Target, a glutaredoxin family protein from the Cyanobacteriota/Melainabacteria group: MNCFSVFEKLWQRLKPQVESSRFAGFDLTKQPDELVLYKFDRCIFCQRVMGFIRQHQLPVSYRDVQETPAYRQELFQLTGRTQVPCLVIDGQPMLESADIVAYLRHIYVSADKPTHAS
Starting binder, a nanobody (VHH): QVQLQESGGGLVQAGGSLRLSCTASGRTSSIILVGWFRQAPGKEREFVATVIWRNGNTDYADSVKGRFTISRDNAKNTVYLQMNSLKPEDTAVYYCAALAYLYPDSGDTRAYWGQGTQVTVSS

Predicted complex (target, then binder):
Amino acid sequence: MNCFSVFEKLWQRLKPQVESSRFAGFDLTKQPDELVLYKFDRCIFCQRVMGFIRQHQLPVSYRDVQETPAYRQELFQLTGRTQVPCLVIDGQPMLESADIVAYLRHIYVSADKPTHAS
Amino acid sequence: QVQLQESGGGLVQAGGSLRLSCTASGRTSSIILVGWFRQAPGKEREFVATVIWRNGNTDYADSVKGRFTISRDNAKNTVYLQMNSLKPEDTAVYYCAALAYLYPDSGDTRAYWGQGTQVTVSS
């Protein structure tokens, strides 16, 4: 019965640290020089990311892992897996479509957190 | 979606040490944090230690600070609990648990639990 309650108490205490760690290892102070999305067209999670990219006309290059098998190999070398979507941000991979959208929104769209003008 | 397997429990004399391991599999990129919890007979399950998956920051229950250390292995997906200076009061079933996002594009989370490993500290 109390297993969920124990986790909820922990979660409430740690939630600020968790939220601030969401993009640990990524530079949020400037726009990246290079954005590459590994994807394939029929992947529903990839479609969500690509939809956001198109809506805001973001400067993201695509690498389709089904059309070009060499890109699937690249993705495996970068992440140890073939999971898509994967956004590579100045050479550093980010998995999970929700994180990818939140990162792109923060850098290019949102005014909710400070960003440095270059 | 996330499976957890604990190992490393056993019988140890007071003052001794044990190292617990928890290996995560499945959709591990969705993991937010991993922690250890314990339940002694007749008591409610209690928090022991946790590590935030993405930045490695740790947190501990007051009762174990200075004696227990949680860490992540660079070999991926494994969390350790090093338990030193063990006391009879540390006797419990220790559970590894993970909190993870349930779906992409959702803030909804779900807890996943291992089956537990017994730690018995004799006086």

Every structure and every effect on binding described here was computed, not measured. Residue numbers simply count along each chain shown, not by an antibody numbering scheme.

The site on the target is mostly helical. Val6, Phe7, Leu10, Trp11, Leu14 and Val18 form a greasy surface. Around it sit positive charges (Arg13, Arg22, Arg48) and negative ones (Glu96, Asp99), with Arg81, Gln83 and Leu95 in nearby loops.

The starting nanobody meets the greasy surface with Leu33 of CDR1, Ile52 of CDR2, Leu99 of CDR3 and several framework residues. Its charged side chains are modelled in salt bridges around the edge: Arg27 with the target's Glu96, Arg54 with Asp99, Asp59 with Arg13 and Asp105 with Arg48. This design was the first current lead.

## L33V/N55K/P104V

This variant combined substitutions in all three CDRs, and its predicted binding was weaker than the current lead's. In the lead, the binder's Leu33 lay against the target's Phe7, Asn55 touched Ser21, and Pro104 covered Phe45. None of the replacements had a reliably modelled position. Valine is smaller than leucine and may cover Phe7 less well, but with three changes made together the loss can't be assigned to any one. The starting design stayed in the lead.

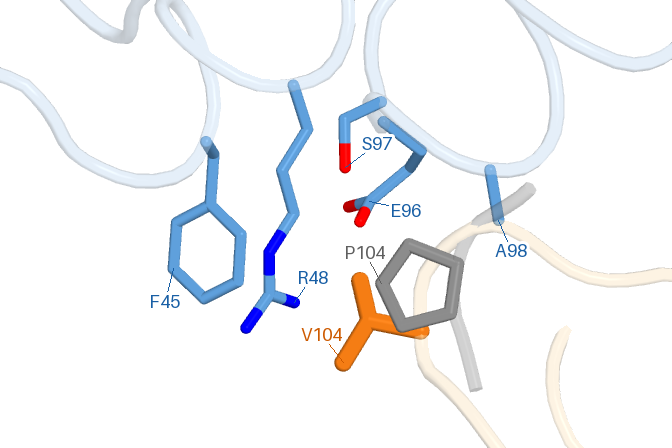
P104V at the binder's CDR3, with the old side chain in gray, the new one in orange and the target's Phe45, Arg48, Glu96, Ser97 and Ala98 in blue. Only one of the repeated predictions is pictured each time, with dashes for its possible hydrogen bonds; only those that persist from model to model count as bonds in the text.

## D59S

The D59S substitution, in CDR2, was predicted to impair binding. The binder's Asp59 formed a salt bridge with the target's Arg13 and also touched Leu14. Serine carries no charge, so losing the salt bridge is a likely reason for the result, though the model gave no dependable placement for the new side chain. The lead did not change.

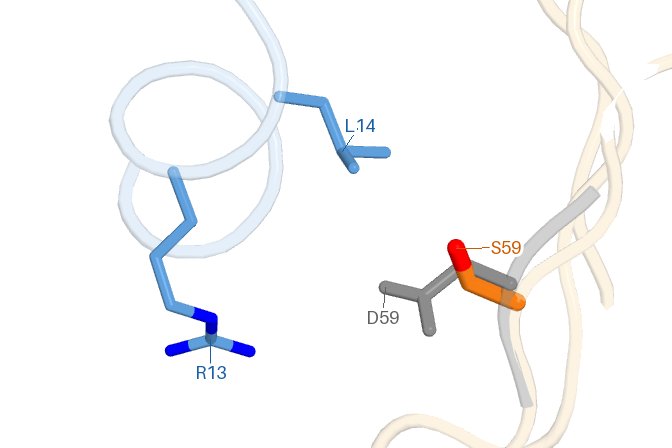
D59S in CDR2, beside the target's Arg13 and Leu14.

## I52T

Also in CDR2, I52T brought a predicted loss. The binder's Ile52 sat against the target's Gln17 and Val18. Threonine is similar in size but more polar, which probably suits the contact with Val18 less well. Its own contacts could not be modelled with confidence, and the starting design was kept.

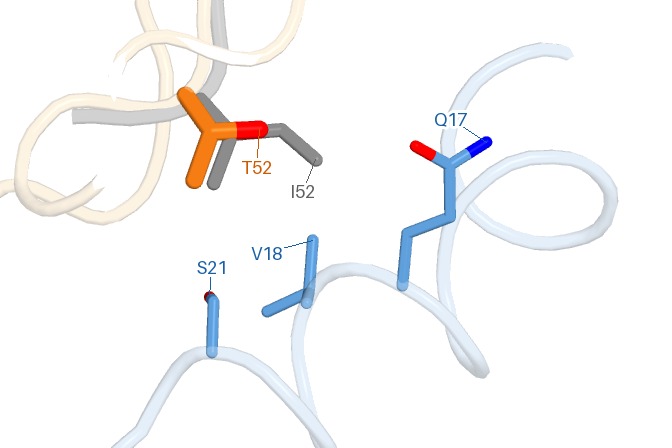
I52T laid onto the earlier design's pose, with the target's Gln17, Val18 and Ser21.

## S29G

With S29G, in CDR1, the variant was predicted to bind worse than the current lead. The binder's Ser29 hydrogen-bonded to the target's Gln83 and Glu96 and rested against Leu95 and Glu96. Glycine has no side chain to make those hydrogen bonds, which probably accounts for the loss, although the variant's local structure was uncertain. The lead again stood.

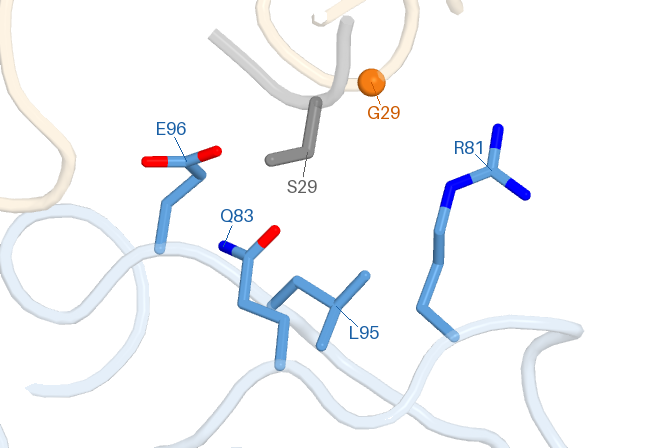
S29G in CDR1, near the target's Arg81, Gln83, Leu95 and Glu96.

## L99I

Predicted binding was reduced by L99I, a substitution in CDR3. The binder's Leu99 nestled against two aromatic residues of the target, Phe7 and Trp11. Isoleucine is just as greasy and has the same number of atoms, so the difference may lie in its shape, branched closer to the backbone. The new contacts were not clear enough to confirm this. The starting design remained the lead.

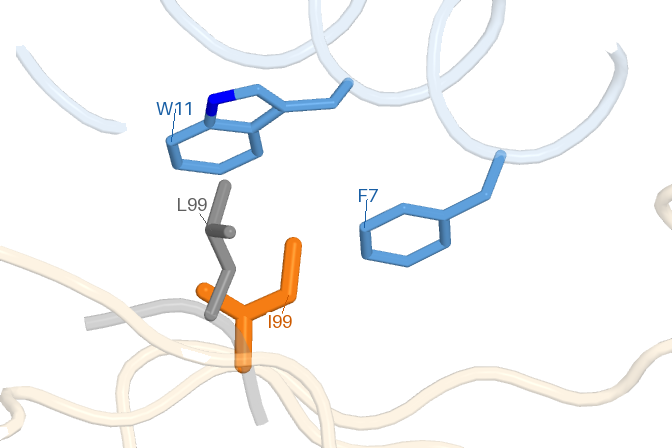
L99I in CDR3, facing the target's Phe7 and Trp11.

## I32L

I32L, in CDR1, gave a predicted gain and became the current lead. Both the old isoleucine and the new leucine touched the target's Val18. The differences appeared around them: the binder's Leu33 now also reached Trp11, Phe37 reached Leu10, and Thr50 reached Leu14. Arg54 no longer sat close to the like-charged Arg22, while Asp59 lost its contact with Leu14 but kept its salt bridge. Leucine's different shape may have let its neighbors settle more closely onto the greasy surface.

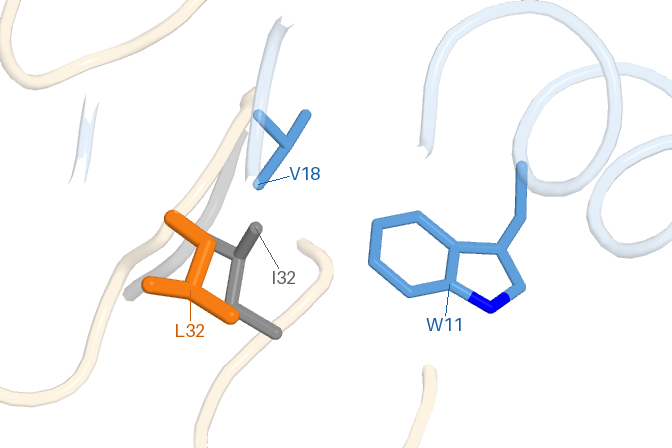
I32L in CDR1, against the target's Trp11 and Val18.

## Y103G

Made on top of I32L, Y103G was predicted to improve binding, and it was carried forward. The binder's Tyr103, in CDR3, had no lasting contact with the target, and Gly103 made only a marginal one with Phe45. Elsewhere, the binder's Arg27 came to rest on Phe45, the backbone of Ser30 hydrogen-bonded to Glu96, and Tyr101 touched Glu96. Some contacts made by Thr50, Arg54 and Asp105 disappeared. Removing a bulky side chain may have given the loop room to adjust, but the contacts don't settle the matter.

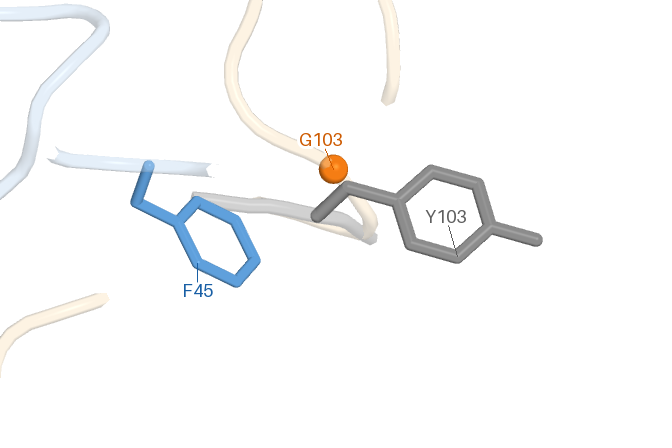
Y103G in CDR3, near the target's Phe45.

## S30R/P104G/R110V

This triple variant showed a large predicted loss against the current lead. In CDR1, the new Arg30 gained a salt bridge with the target's Glu96 in place of a backbone hydrogen bond. In CDR3, Pro104 had covered Phe45 and Arg48, with backbone hydrogen bonds to Ser97 and Ala98; Gly104 kept only slight contact with Glu96 and Ala98. Position 110 met nothing on the target before or after. Glycine's lack of a side chain may have contributed, but the three effects can't be separated. The lead was retained.

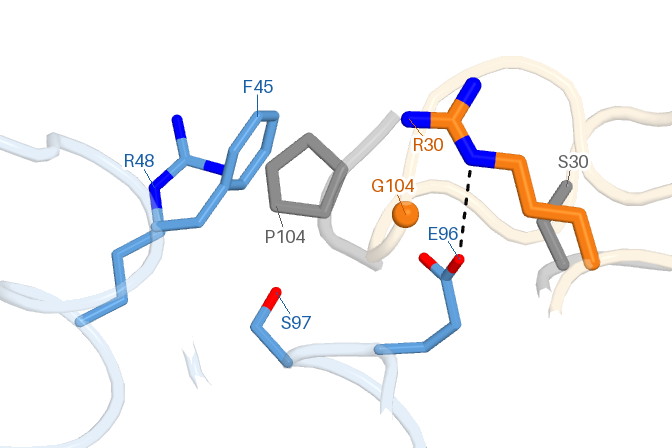
P104G and S30R, with the target's Phe45, Arg48, Glu96 and Ser97.

## R54Y

R54Y, in CDR2, was predicted to bind far worse. The binder's Arg54 touched the target's Ser21, hydrogen-bonded through its side chain to the backbone of Arg22, and formed a salt bridge with Asp99. Tyrosine's bulky aromatic ring probably suits these polar surroundings poorly, though no trustworthy position was found for it. Arg54 stayed in the lead.

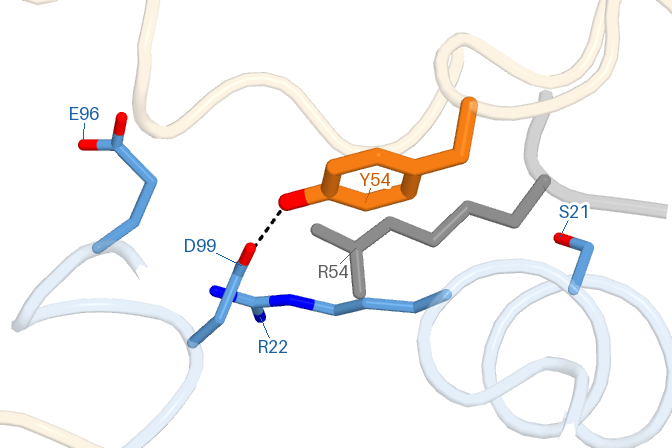
R54Y in CDR2, near the target's Ser21, Arg22, Glu96 and Asp99.

## R27K

Swapping one positive side chain for another, R27K in CDR1 produced a predicted loss. Lysine kept the salt bridge with the target's Glu96, but arginine's contact with Phe45 gave way to one with Gln83. Arginine's larger, flatter end group may simply cover the aromatic Phe45 better. The current lead kept its arginine.

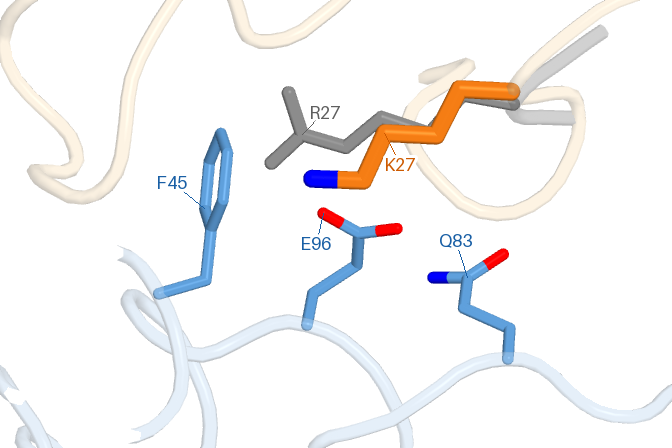
R27K in CDR1, with the target's Phe45, Gln83 and Glu96.

## I31V

For I31V, in CDR1, predicted binding was essentially unchanged. Neither the isoleucine nor the valine had a steady contact with the target. The two side chains are both greasy and differ only slightly in size, so a neutral result is unsurprising. The substitution was not carried forward.

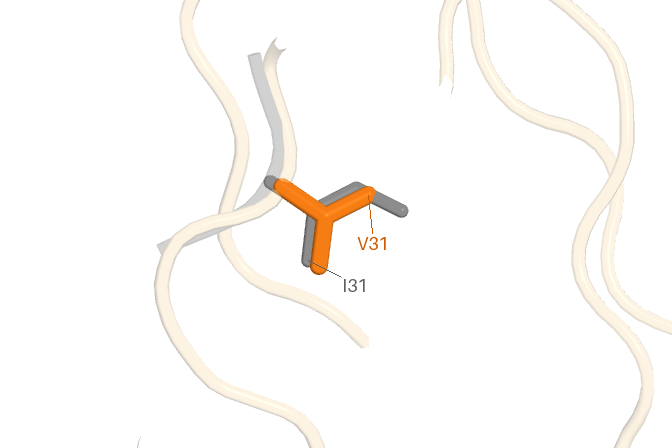
I31V in CDR1, where no target residue lies close enough to be drawn.

## R54I

A second single substitution at position 54, R54I, again caused a large predicted loss. It replaced the same arginine, with its contact to the target's Ser21, its hydrogen bond to the backbone of Arg22 and its salt bridge with Asp99. Isoleucine can neither hydrogen-bond through its side chain nor carry charge, a likely handicap here. Its placement was too uncertain to show what contacts replaced the old ones. The lead held.

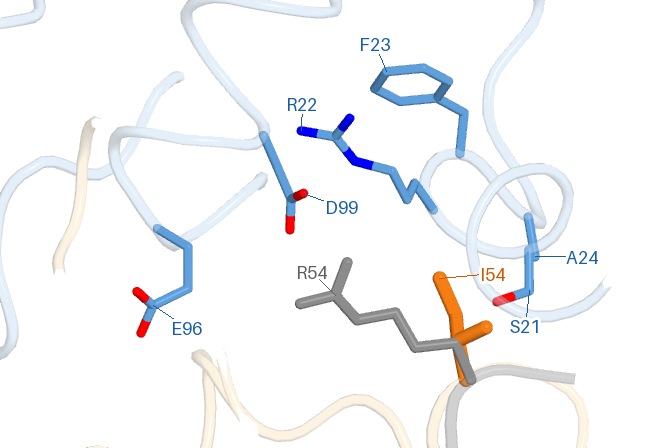
R54I laid onto the earlier design's pose, with the target's Ser21, Arg22, Phe23, Ala24, Glu96 and Asp99.

## Y101L

Predicted binding was weaker with Y101L, in CDR3. The binder's Tyr101 hydrogen-bonded to the target's Arg22 and Asp99 and lay against Glu96, Ala98 and Asp99. Leucine kept the contacts with Glu96 and Ala98 but lost the rest, probably because it has no polar group to offer. The binder's Arg54 also moved close to the like-charged Arg22. The lead kept Tyr101.

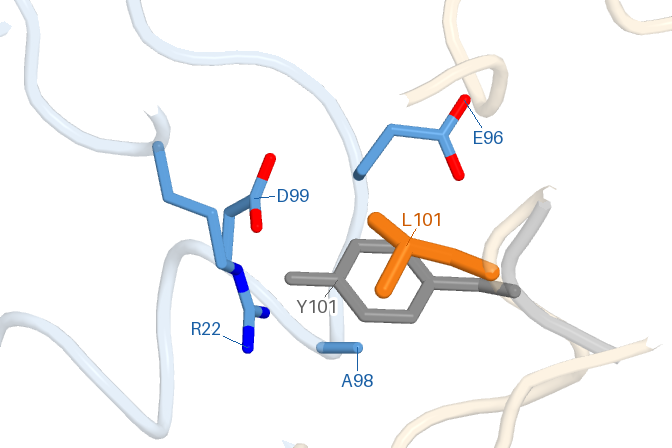
Y101L in CDR3, beside the target's Arg22, Glu96, Ala98 and Asp99.

## R54N/L102K/R110S

This variant, with one substitution in CDR2 and two in CDR3, was predicted to bind better and became the current lead. Asn54 gave up the salt bridge with the target's Asp99 but touched Ser21 and Arg22. Lys102, like Leu102, only grazed Phe45, and position 110 again had no steady contact. The backbones of the binder's Ser29 and Ile31 gained hydrogen bonds to Arg22, and Leu32 reached Trp11, while Tyr101 lost its hydrogen bond to Arg22. A small, polar, uncharged asparagine may sit more easily beside Arg22, but no variant isolated it from the other two changes.

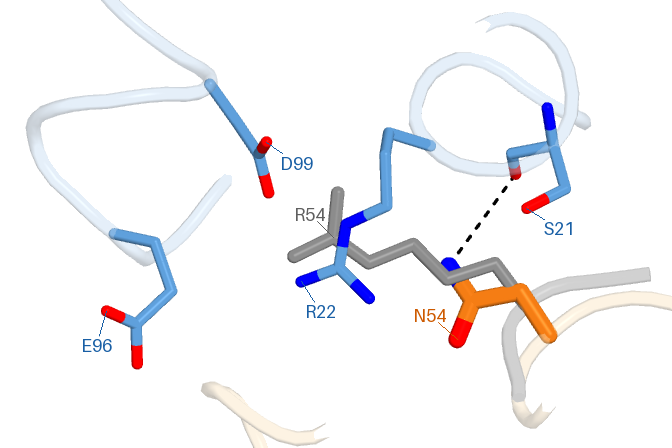
R54N in CDR2, near the target's Ser21, Arg22, Glu96 and Asp99.

## S29L

S29L, in CDR1, led to a large predicted loss. In the lead, the binder's Ser29 hydrogen-bonded to the target's Gln83 and Glu96, touched Leu95 and Glu96, and used its backbone to hydrogen-bond to Arg22. Leucine's side chain can't form hydrogen bonds, and it is also larger, so it probably fits this polar pocket badly. The model could not place it confidently, and the lead was unchanged.

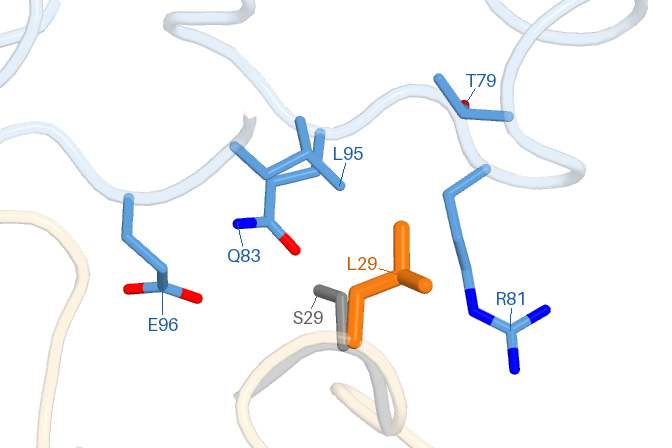
S29L in CDR1, with the target's Thr79, Arg81, Gln83, Leu95 and Glu96.

## The overall best

The best design carries I32L, Y103G, R54N, L102K and R110S. Its predicted binding is far stronger than the starting nanobody's, and its interface is modelled with confidence.

Final binder: QVQLQESGGGLVQAGGSLRLSCTASGRTSSILLVGWFRQAPGKEREFVATVIWNNGNTDYADSVKGRFTISRDNAKNTVYLQMNSLKPEDTAVYYCAALAYKGPDSGDTSAYWGQGTQVTVSS

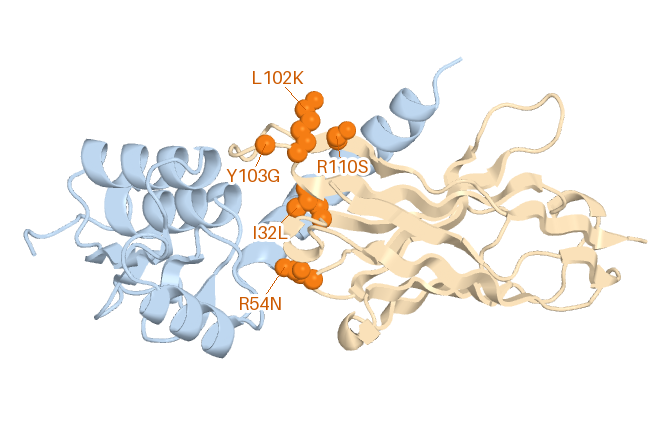
The whole final complex, with the target in pale blue, the binder in pale orange and the side chains that differ from the start as orange spheres.

## What this target wants from a binder

The predictions favor greasy side chains over the target's helical surface. Leucine did better than isoleucine at binder positions 32 and 99, and isoleucine better than threonine at 52. Leu33 also belongs to this core, though its replacement was tried only alongside others.

Around the edge, they favor matched charge and polarity. Asp59 suits the target's Arg13, and Arg27 suits Glu96 and Phe45 together, which lysine did not match. Ser29 is best left small and able to hydrogen-bond, since both glycine and leucine did worse. Tyr101 is preferred to leucine beside Asp99. Asp105 pairs with Arg48 in the model, but was never varied.

At position 54, tyrosine and isoleucine are best avoided. Asparagine looks promising, although it arrived with two other changes. Pro104 seems worth keeping, with similar caution: both variants that replaced it did worse, but each carried other substitutions. Glycine is favored over tyrosine at 103, while position 31 tolerated valine with no predicted benefit. Finally, an added salt bridge is no guarantee of a gain: Arg30 made one with Glu96 in a variant that was predicted to bind far worse overall.